Nanobody design against a GIY-YIG domain-containing protein

The target is a GIY-YIG domain-containing protein from Bacteria candidate phyla, possibly a single domain of it.

Target sequence: MKALIYILQFKKSGRFYVGSTTNLERRIRQHKRKHTATTNRFGDFDVVFTQEIESLERARWAEMKIKSWKRRDFIEKIIKDDKISFLEE

Starting nanobody, numbered sequentially like the target: QVQLVESGGGLVQAGGSLRLSCAASGSNFKKHYAGWYRQAPGKQRELVAAILPSGVALYADSVKGRFTISRDNAKNTVYLQMNSLKPGDTAVYYCNLRRYLGPSVEEYWGQGTQVTVSS

This is the structural model for those sequences.
Amino acid sequence: MKALIYILQFKKSGRFYVGSTTNLERRIRQHKRKHTATTNRFGDFDVVFTQEIESLERARWAEMKIKSWKRRDFIEKIIKDDKISFLEE
Amino acid sequence: QVQLVESGGGLVQAGGSLRLSCAASGSNFKKHYAGWYRQAPGKQRELVAAILPSGVALYADSVKGRFTISRDNAKNTVYLQMNSLKPGDTAVYYCNLRRYLGPSVEEYWGQGTQVTVSS
Repeated sequence: MKALIYILQFKKSGRFYVGSTTNLERRIRQHKRKHTATTNRFGDFDVVFTQEIESLERARWAEMKIKSWKRRDFIEKIIKDDKISFLEE
Repeated sequence: QVQLVESGGGLVQAGGSLRLSCAASGSNFKKHYAGWYRQAPGKQRELVAAILPSGVALYADSVKGRFTISRDNAKNTVYLQMNSLKPGDTAVYYCNLRRYLGPSVEEYWGQGTQVTVSS
């Protein structure tokens, strides 16, 4: 079953959230509900990156690797490049 | 610099359809988040639909099932097919492109095209 890695950027704080899912539309609605208290736009975040991954297991592995970096600039590079380079090796 | 040219707006009866187009001049269109926003008189500008470089589309609840966003990267064009139009869809519709470059964001807006839905 194919999956996606995605990155959100919260508009106010600028912070990134990295996630993986098999259904992005449903997952985005869940994120909107968590952040809905005072605004009713497409939530308080943008979806700034997506990449299709062959399986959920591989997507979750990649998600964990990206989160372990704890480096904003590495996430920014993924977004600028529009790809996760270590997945192409 | 990217320039955006919108077309396809106009007057239509309720229940009718329109197709908006936004042609972009410039490089890297395929890497841009593309979207349509609208603003009715006295209201704040709101996002209607967005389409990511991956082709994933997101919609405002008020238009889901009636509107379809699409992109043609070969023609540097984003489209909004609007079906089952209602008077409440009356607004100026704006094309928007965004590209995230890490710490900075490139953002471009069209001049807007009027959509008027009569009862």

Every structure and every effect on binding described here comes from computation, not from experiment.

1. Tyr100→Asp puts a short, acidic side chain in the nanobody's CDR3. The starting design, which serves as the first reference, has no reliable pose, so Tyr100 has no assignable contacts. Against the reference, the mutant is predicted to lose on binding. It has no dependable pose either, leaving the cause open.

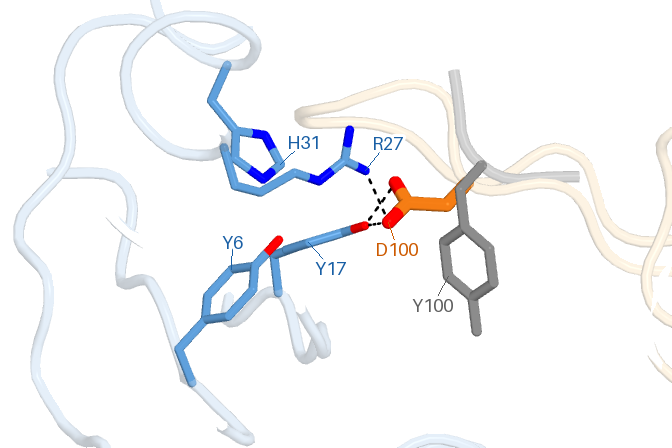
Tyr100→Asp near target Tyr6, Tyr17, Arg27 and His31, with the old binder laid onto the new pose, the old side chain gray, the new one orange and target residues blue. Dashes in these pictures mark polar contacts in a single prediction; the text follows the consensus of the predictions, so the two can differ.

2. Tyr59→Phe removes a hydroxyl from a CDR2 residue with no established partner. The substitution leaves predicted binding about as it is. Placement stays uncertain, and the reference keeps its tyrosine.

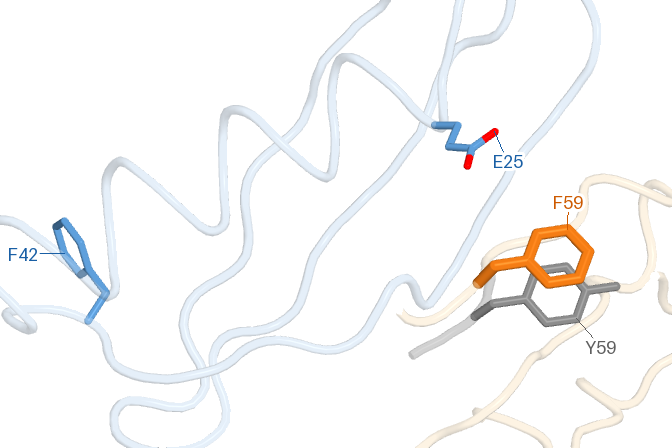
Tyr59→Phe with target Glu25 and Phe42.

3. Ala57→Tyr replaces a CDR2 methyl group, whose contacts are unknown, with a large aromatic side chain. When evaluated, it hurts computed binding. The added bulk brings no settled pose, and the substitution is dropped.

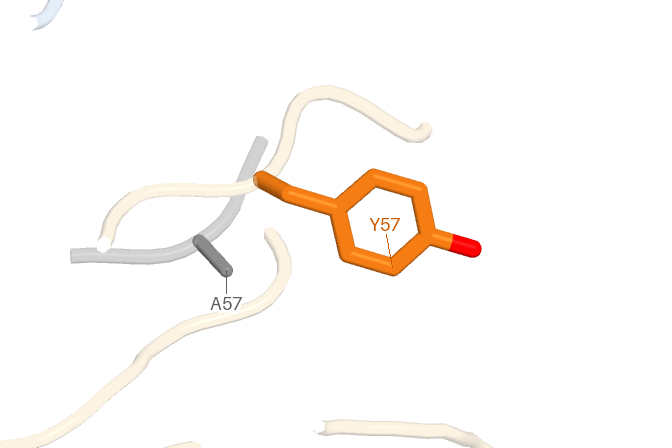
Ala57→Tyr, with no target residue close enough to draw.

4. Pro53→Ile exchanges a rigid CDR2 residue, also without defined contacts, for a branched one. This seems to hurt binding in the model. Proline may help shape the loop, but there is no trustworthy complex in which to check.

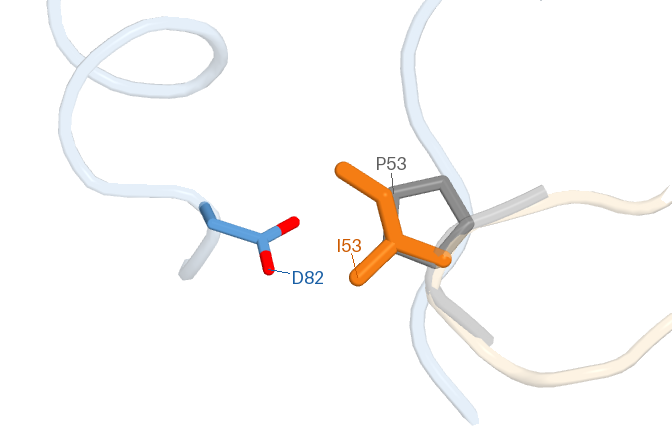
Pro53→Ile with target Asp82.

5. Leu52→Thr makes a CDR2 side chain smaller and more polar; what the leucine touches is unresolved. The mutant likely loses to the reference on predicted binding. Its pose is also unresolved, so the loss of hydrophobic surface is only a possible reason.

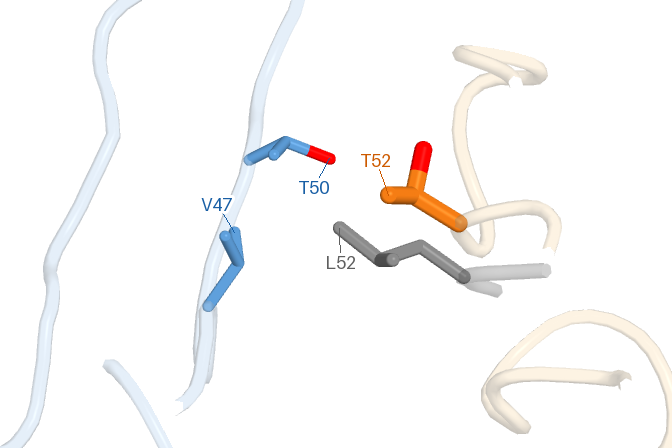
Leu52→Thr with target Val47 and Thr50.

6. Tyr100→Val trades the unplaced CDR3 ring for a small hydrophobic group. Its computed effect is to weaken binding. No credible pose emerges, but the result suggests that hydrophobicity alone does not replace tyrosine.

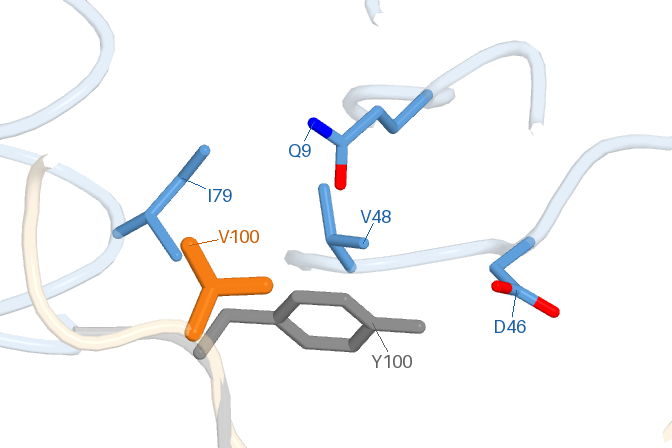
Tyr100→Val with target Gln9, Asp46, Val48 and Ile79.

7. Leu101→Val shortens the next CDR3 residue, which likewise has no known partner. On evaluation, predicted binding suffers. The mutant cannot be placed reliably, so contacts offer no explanation.

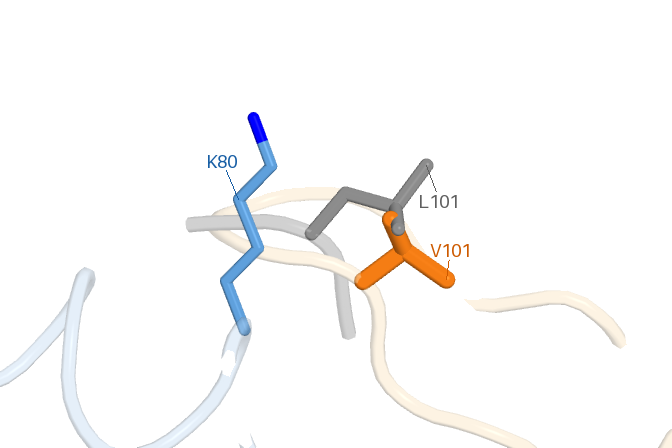
Leu101→Val with target Lys80.

8. Tyr100→Arg puts a long, positive side chain in place of the same unplaced tyrosine. It appears to hurt modelled binding, and the pose remains uncertain. Acidic, small hydrophobic and basic replacements all trail tyrosine, so the reference is still the starting design.

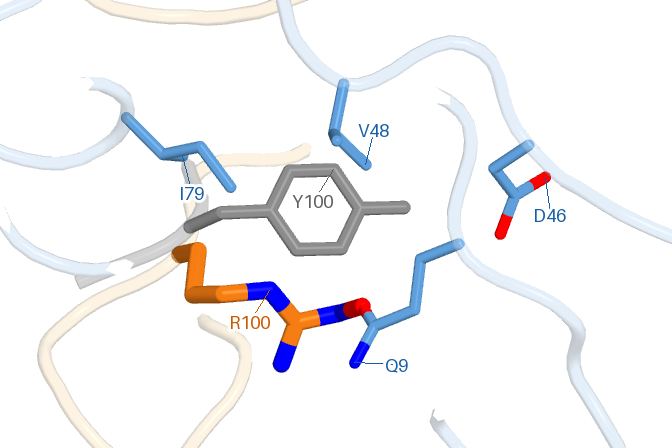
Tyr100→Arg with target Gln9, Asp46, Val48 and Ile79.

9. Ser54→Val turns a small polar CDR2 residue without assignable contacts into a hydrophobic one. Against the reference, it wins on predicted binding by a large margin. The nanobody now adopts a defined pose, with Val54 resting against Thr50 and Glu52 on a target strand. Valine probably covers the threonine's methyl and the glutamate's carbon chain better than serine can. This mutant becomes the reference.

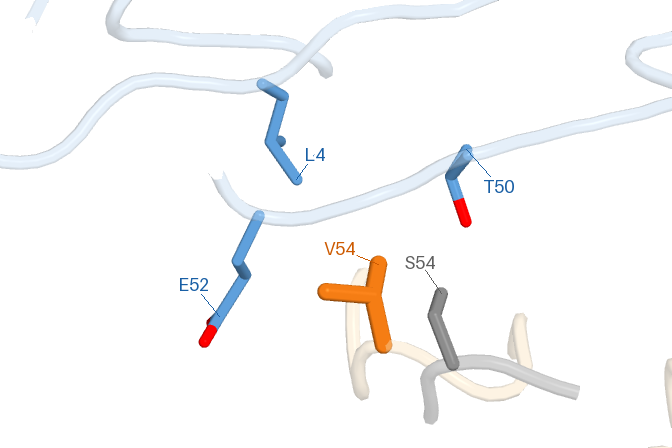
Ser54→Val with target Leu4, Thr50 and Glu52.

10. Ala57→Gly removes a CDR2 methyl group that only grazes target Glu25. Computed binding stays about the same. Glycine makes similarly faint contact, suggesting that the methyl contributes little, and the reference keeps alanine.

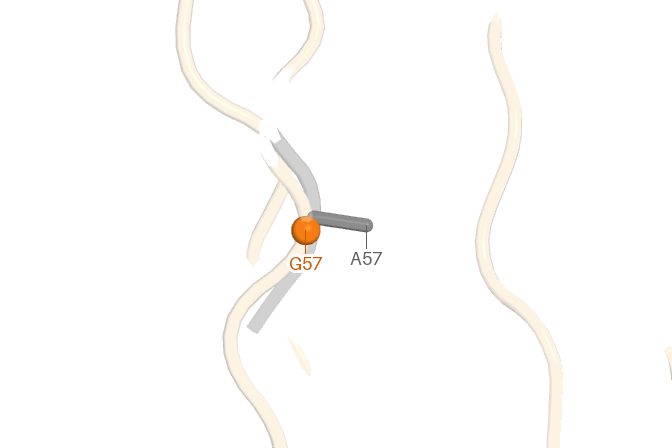
Ala57→Gly, with no target residue close enough to draw.

11. Pro103→Arg changes a CDR3 residue that lies against Glu76 on a target helix. In the evaluation, it helps predicted binding. Arginine lies against the same glutamate. A positive charge plausibly suits this acidic neighbour, although no salt bridge is seen. Arg103 joins Val54 in the reference.

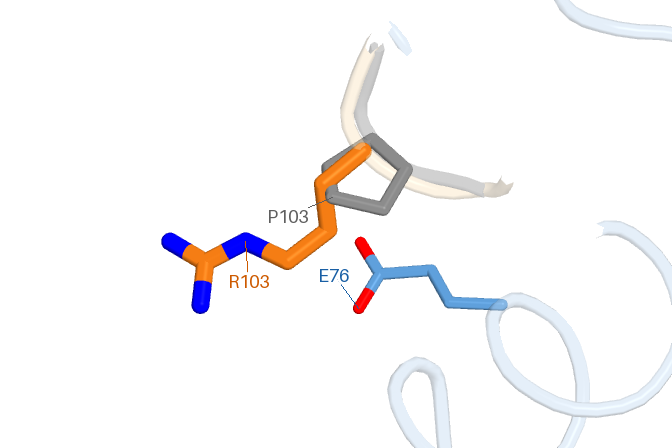
Pro103→Arg with target Glu76.

12. Tyr33→His alters a CDR1 residue that hydrogen-bonds to the backbone of target Val47 and Phe49 and packs against Val47 and Val48. The substitution seems to help binding as modelled. Histidine retains only the hydrogen bond to Val47, so the contacts do not account for the gain. A smaller polar ring may simply fit this strand more comfortably. His33 is carried forward.

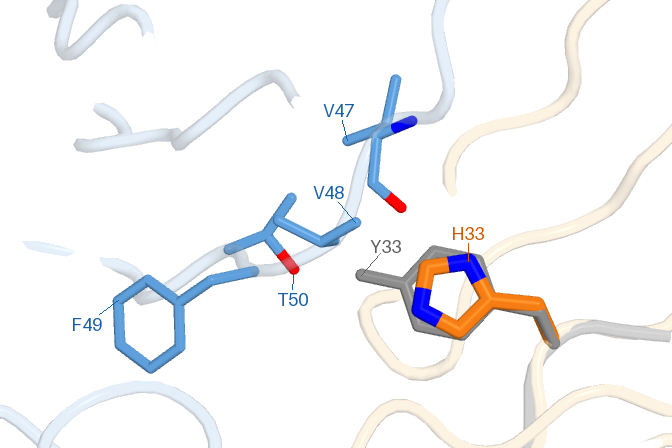
Tyr33→His with target Val47, Val48, Phe49 and Thr50.

13. Tyr100→Thr removes the CDR3 ring, which in the current reference sits against target Asp46 and Val48. The mutant is predicted to lose heavily on binding, and it no longer has a reliable pose. The ring's broad face probably anchors CDR3 on the strand, a reading consistent with the earlier results for aspartate, valine and arginine.

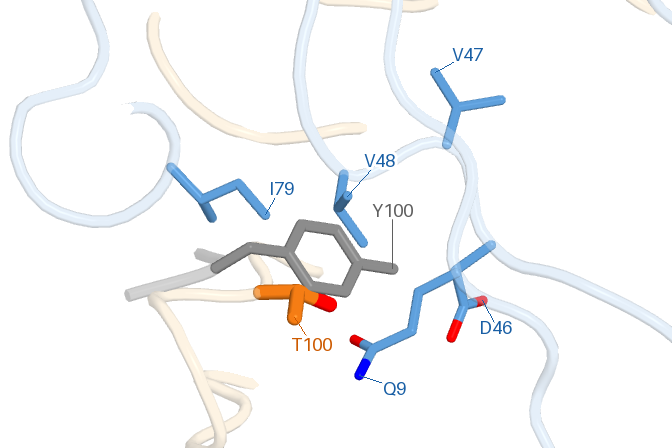
Tyr100→Thr with target Gln9, Asp46, Val47, Val48 and Ile79.

14. Arg103→Lys swaps one basic side chain for another at the CDR3 contact with target Glu76. This leaves predicted binding essentially unchanged. Lysine maintains the contact, suggesting that length and positive charge matter more than arginine's particular head group. The reference retains arginine.

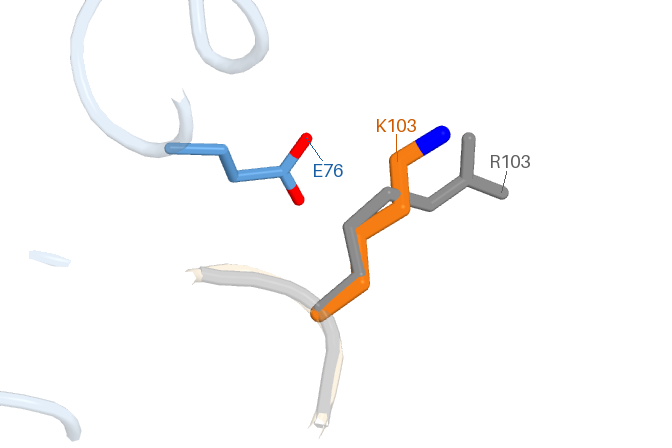
Arg103→Lys with target Glu76.

15. Gly102→Tyr adds a large side chain where CDR3 just brushes target Phe16, Glu76, Ile79 and Lys80. When assessed, it hurts computed binding badly. Tyr102 packs against Glu76 and Lys80, but nanobody Arg103 loses Glu76, while Val54 loses target Glu52 and picks up Leu4. The ring probably crowds the helix and disturbs contacts elsewhere, or the loop may need glycine's flexibility.

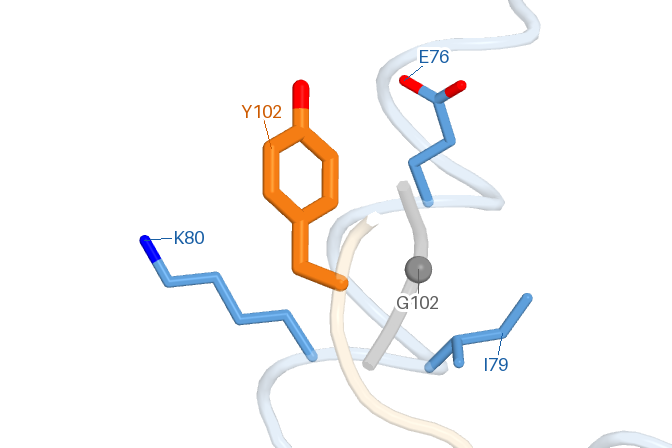
Gly102→Tyr with target Glu76, Ile79 and Lys80.

16. Arg98→Tyr replaces a CDR3 residue that forms a salt bridge with target Asp46 and sits near the like charge of Lys11. It appears to do large harm to predicted binding. Tyr98 finds no stable partner and the pose shifts: nanobody Leu47 and Leu58 meet target Phe42, while Val54 loses Glu52. The salt bridge likely helps hold the orientation and outweighs any repulsion from Lys11.

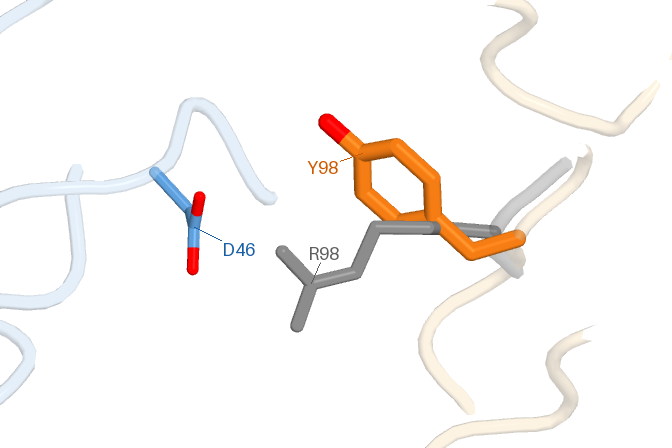
Arg98→Tyr with target Asp46.

17. His33→Phe puts a nonpolar ring where CDR1 hydrogen-bonds to the backbone of target Val47. Against the reference, it likely loses on modelled binding. Phe33 packs against Val47 and Val48 but cannot make the hydrogen bond, and nanobody Leu47 and Leu58 gain contact with target Phe42. Both larger rings trail histidine, so compact size may matter alongside hydrogen bonding.

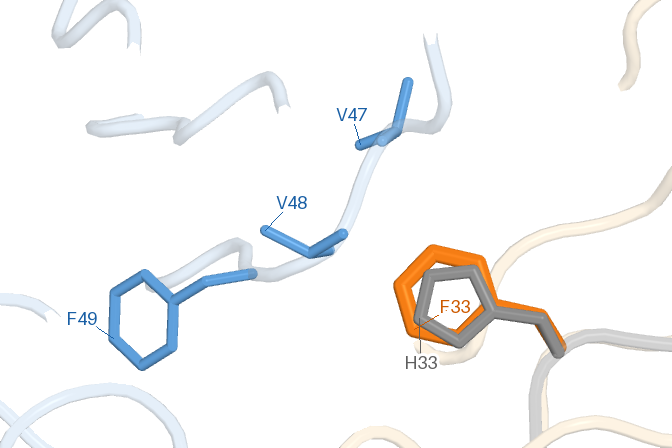
His33→Phe with target Val47, Val48 and Phe49.

18. Arg103→Phe makes the CDR3 residue beside target Glu76 aromatic and uncharged. The predicted effect is weaker binding. Phenylalanine still touches Glu76, so contact alone seems insufficient. Arginine beats both proline and phenylalanine and ties with lysine, which points to a preference for positive charge.

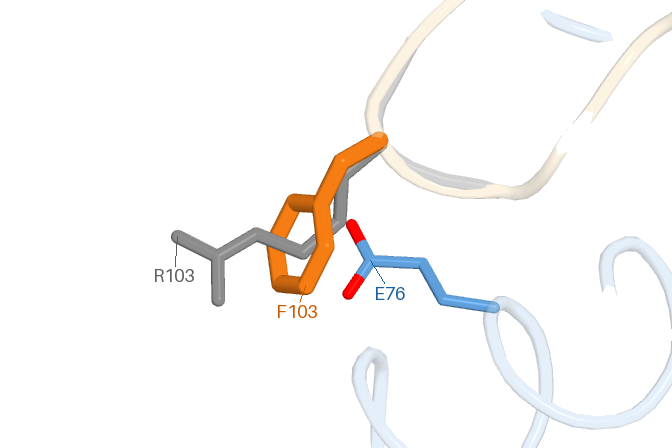
Arg103→Phe with target Glu76.

The best design overall is mutant 12, which combines Ser54→Val, Pro103→Arg and Tyr33→His. It is predicted to bind far better than the starting nanobody, although confidence in its modelled interface is only moderate.

Final sequence: QVQLVESGGGLVQAGGSLRLSCAASGSNFKKHHAGWYRQAPGKQRELVAAILPVGVALYADSVKGRFTISRDNAKNTVYLQMNSLKPGDTAVYYCNLRRYLGRSVEEYWGQGTQVTVSS

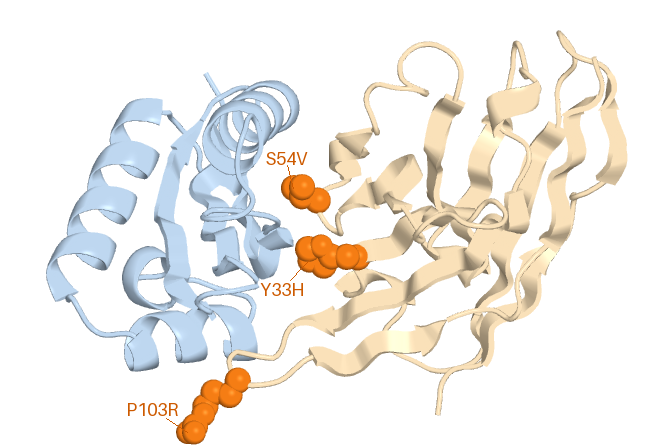
The final complex, with the target pale blue, the nanobody pale orange and the side chains that differ from the start as orange spheres.

The predictions favor a binder that engages the target's strand from Asp46 to Glu52. On the nanobody, that means a compact hydrophobic residue at 54 against Thr50 and Glu52, the site of the largest gain. It also means a small hydrogen-bonding ring at 33 for the Val47 backbone, arginine at 98 to pair with Asp46, and tyrosine at 100 over Asp46 and Val48. Leu52 adds packing against target Val47.

Along the target's helices, the predictions favor arginine or lysine at nanobody position 103, beside Glu76, with glycine kept at 102. Nanobody Val56 meets target Leu24, and Leu58 meets Glu25 and Ile28. Framework Lys64 forms a salt bridge with target Glu25 while lying near the like charge of Arg29. Positions 56, 58 and 64 are never varied here, so their preferences are unknown.

The changes to avoid, by these predictions, are removing the ring at 100, giving up the salt bridge at 98, adding bulk at 102, and placing phenylalanine at 33 or 103. Tyrosine at 57, isoleucine at 53, threonine at 52 and valine at 101 are also disfavored, though only in a design without a reliable pose. Extra packing is a poor guide by itself: on this target, the predictions favor preserving the strand contacts and matching the nearby acidic residues with positive charge.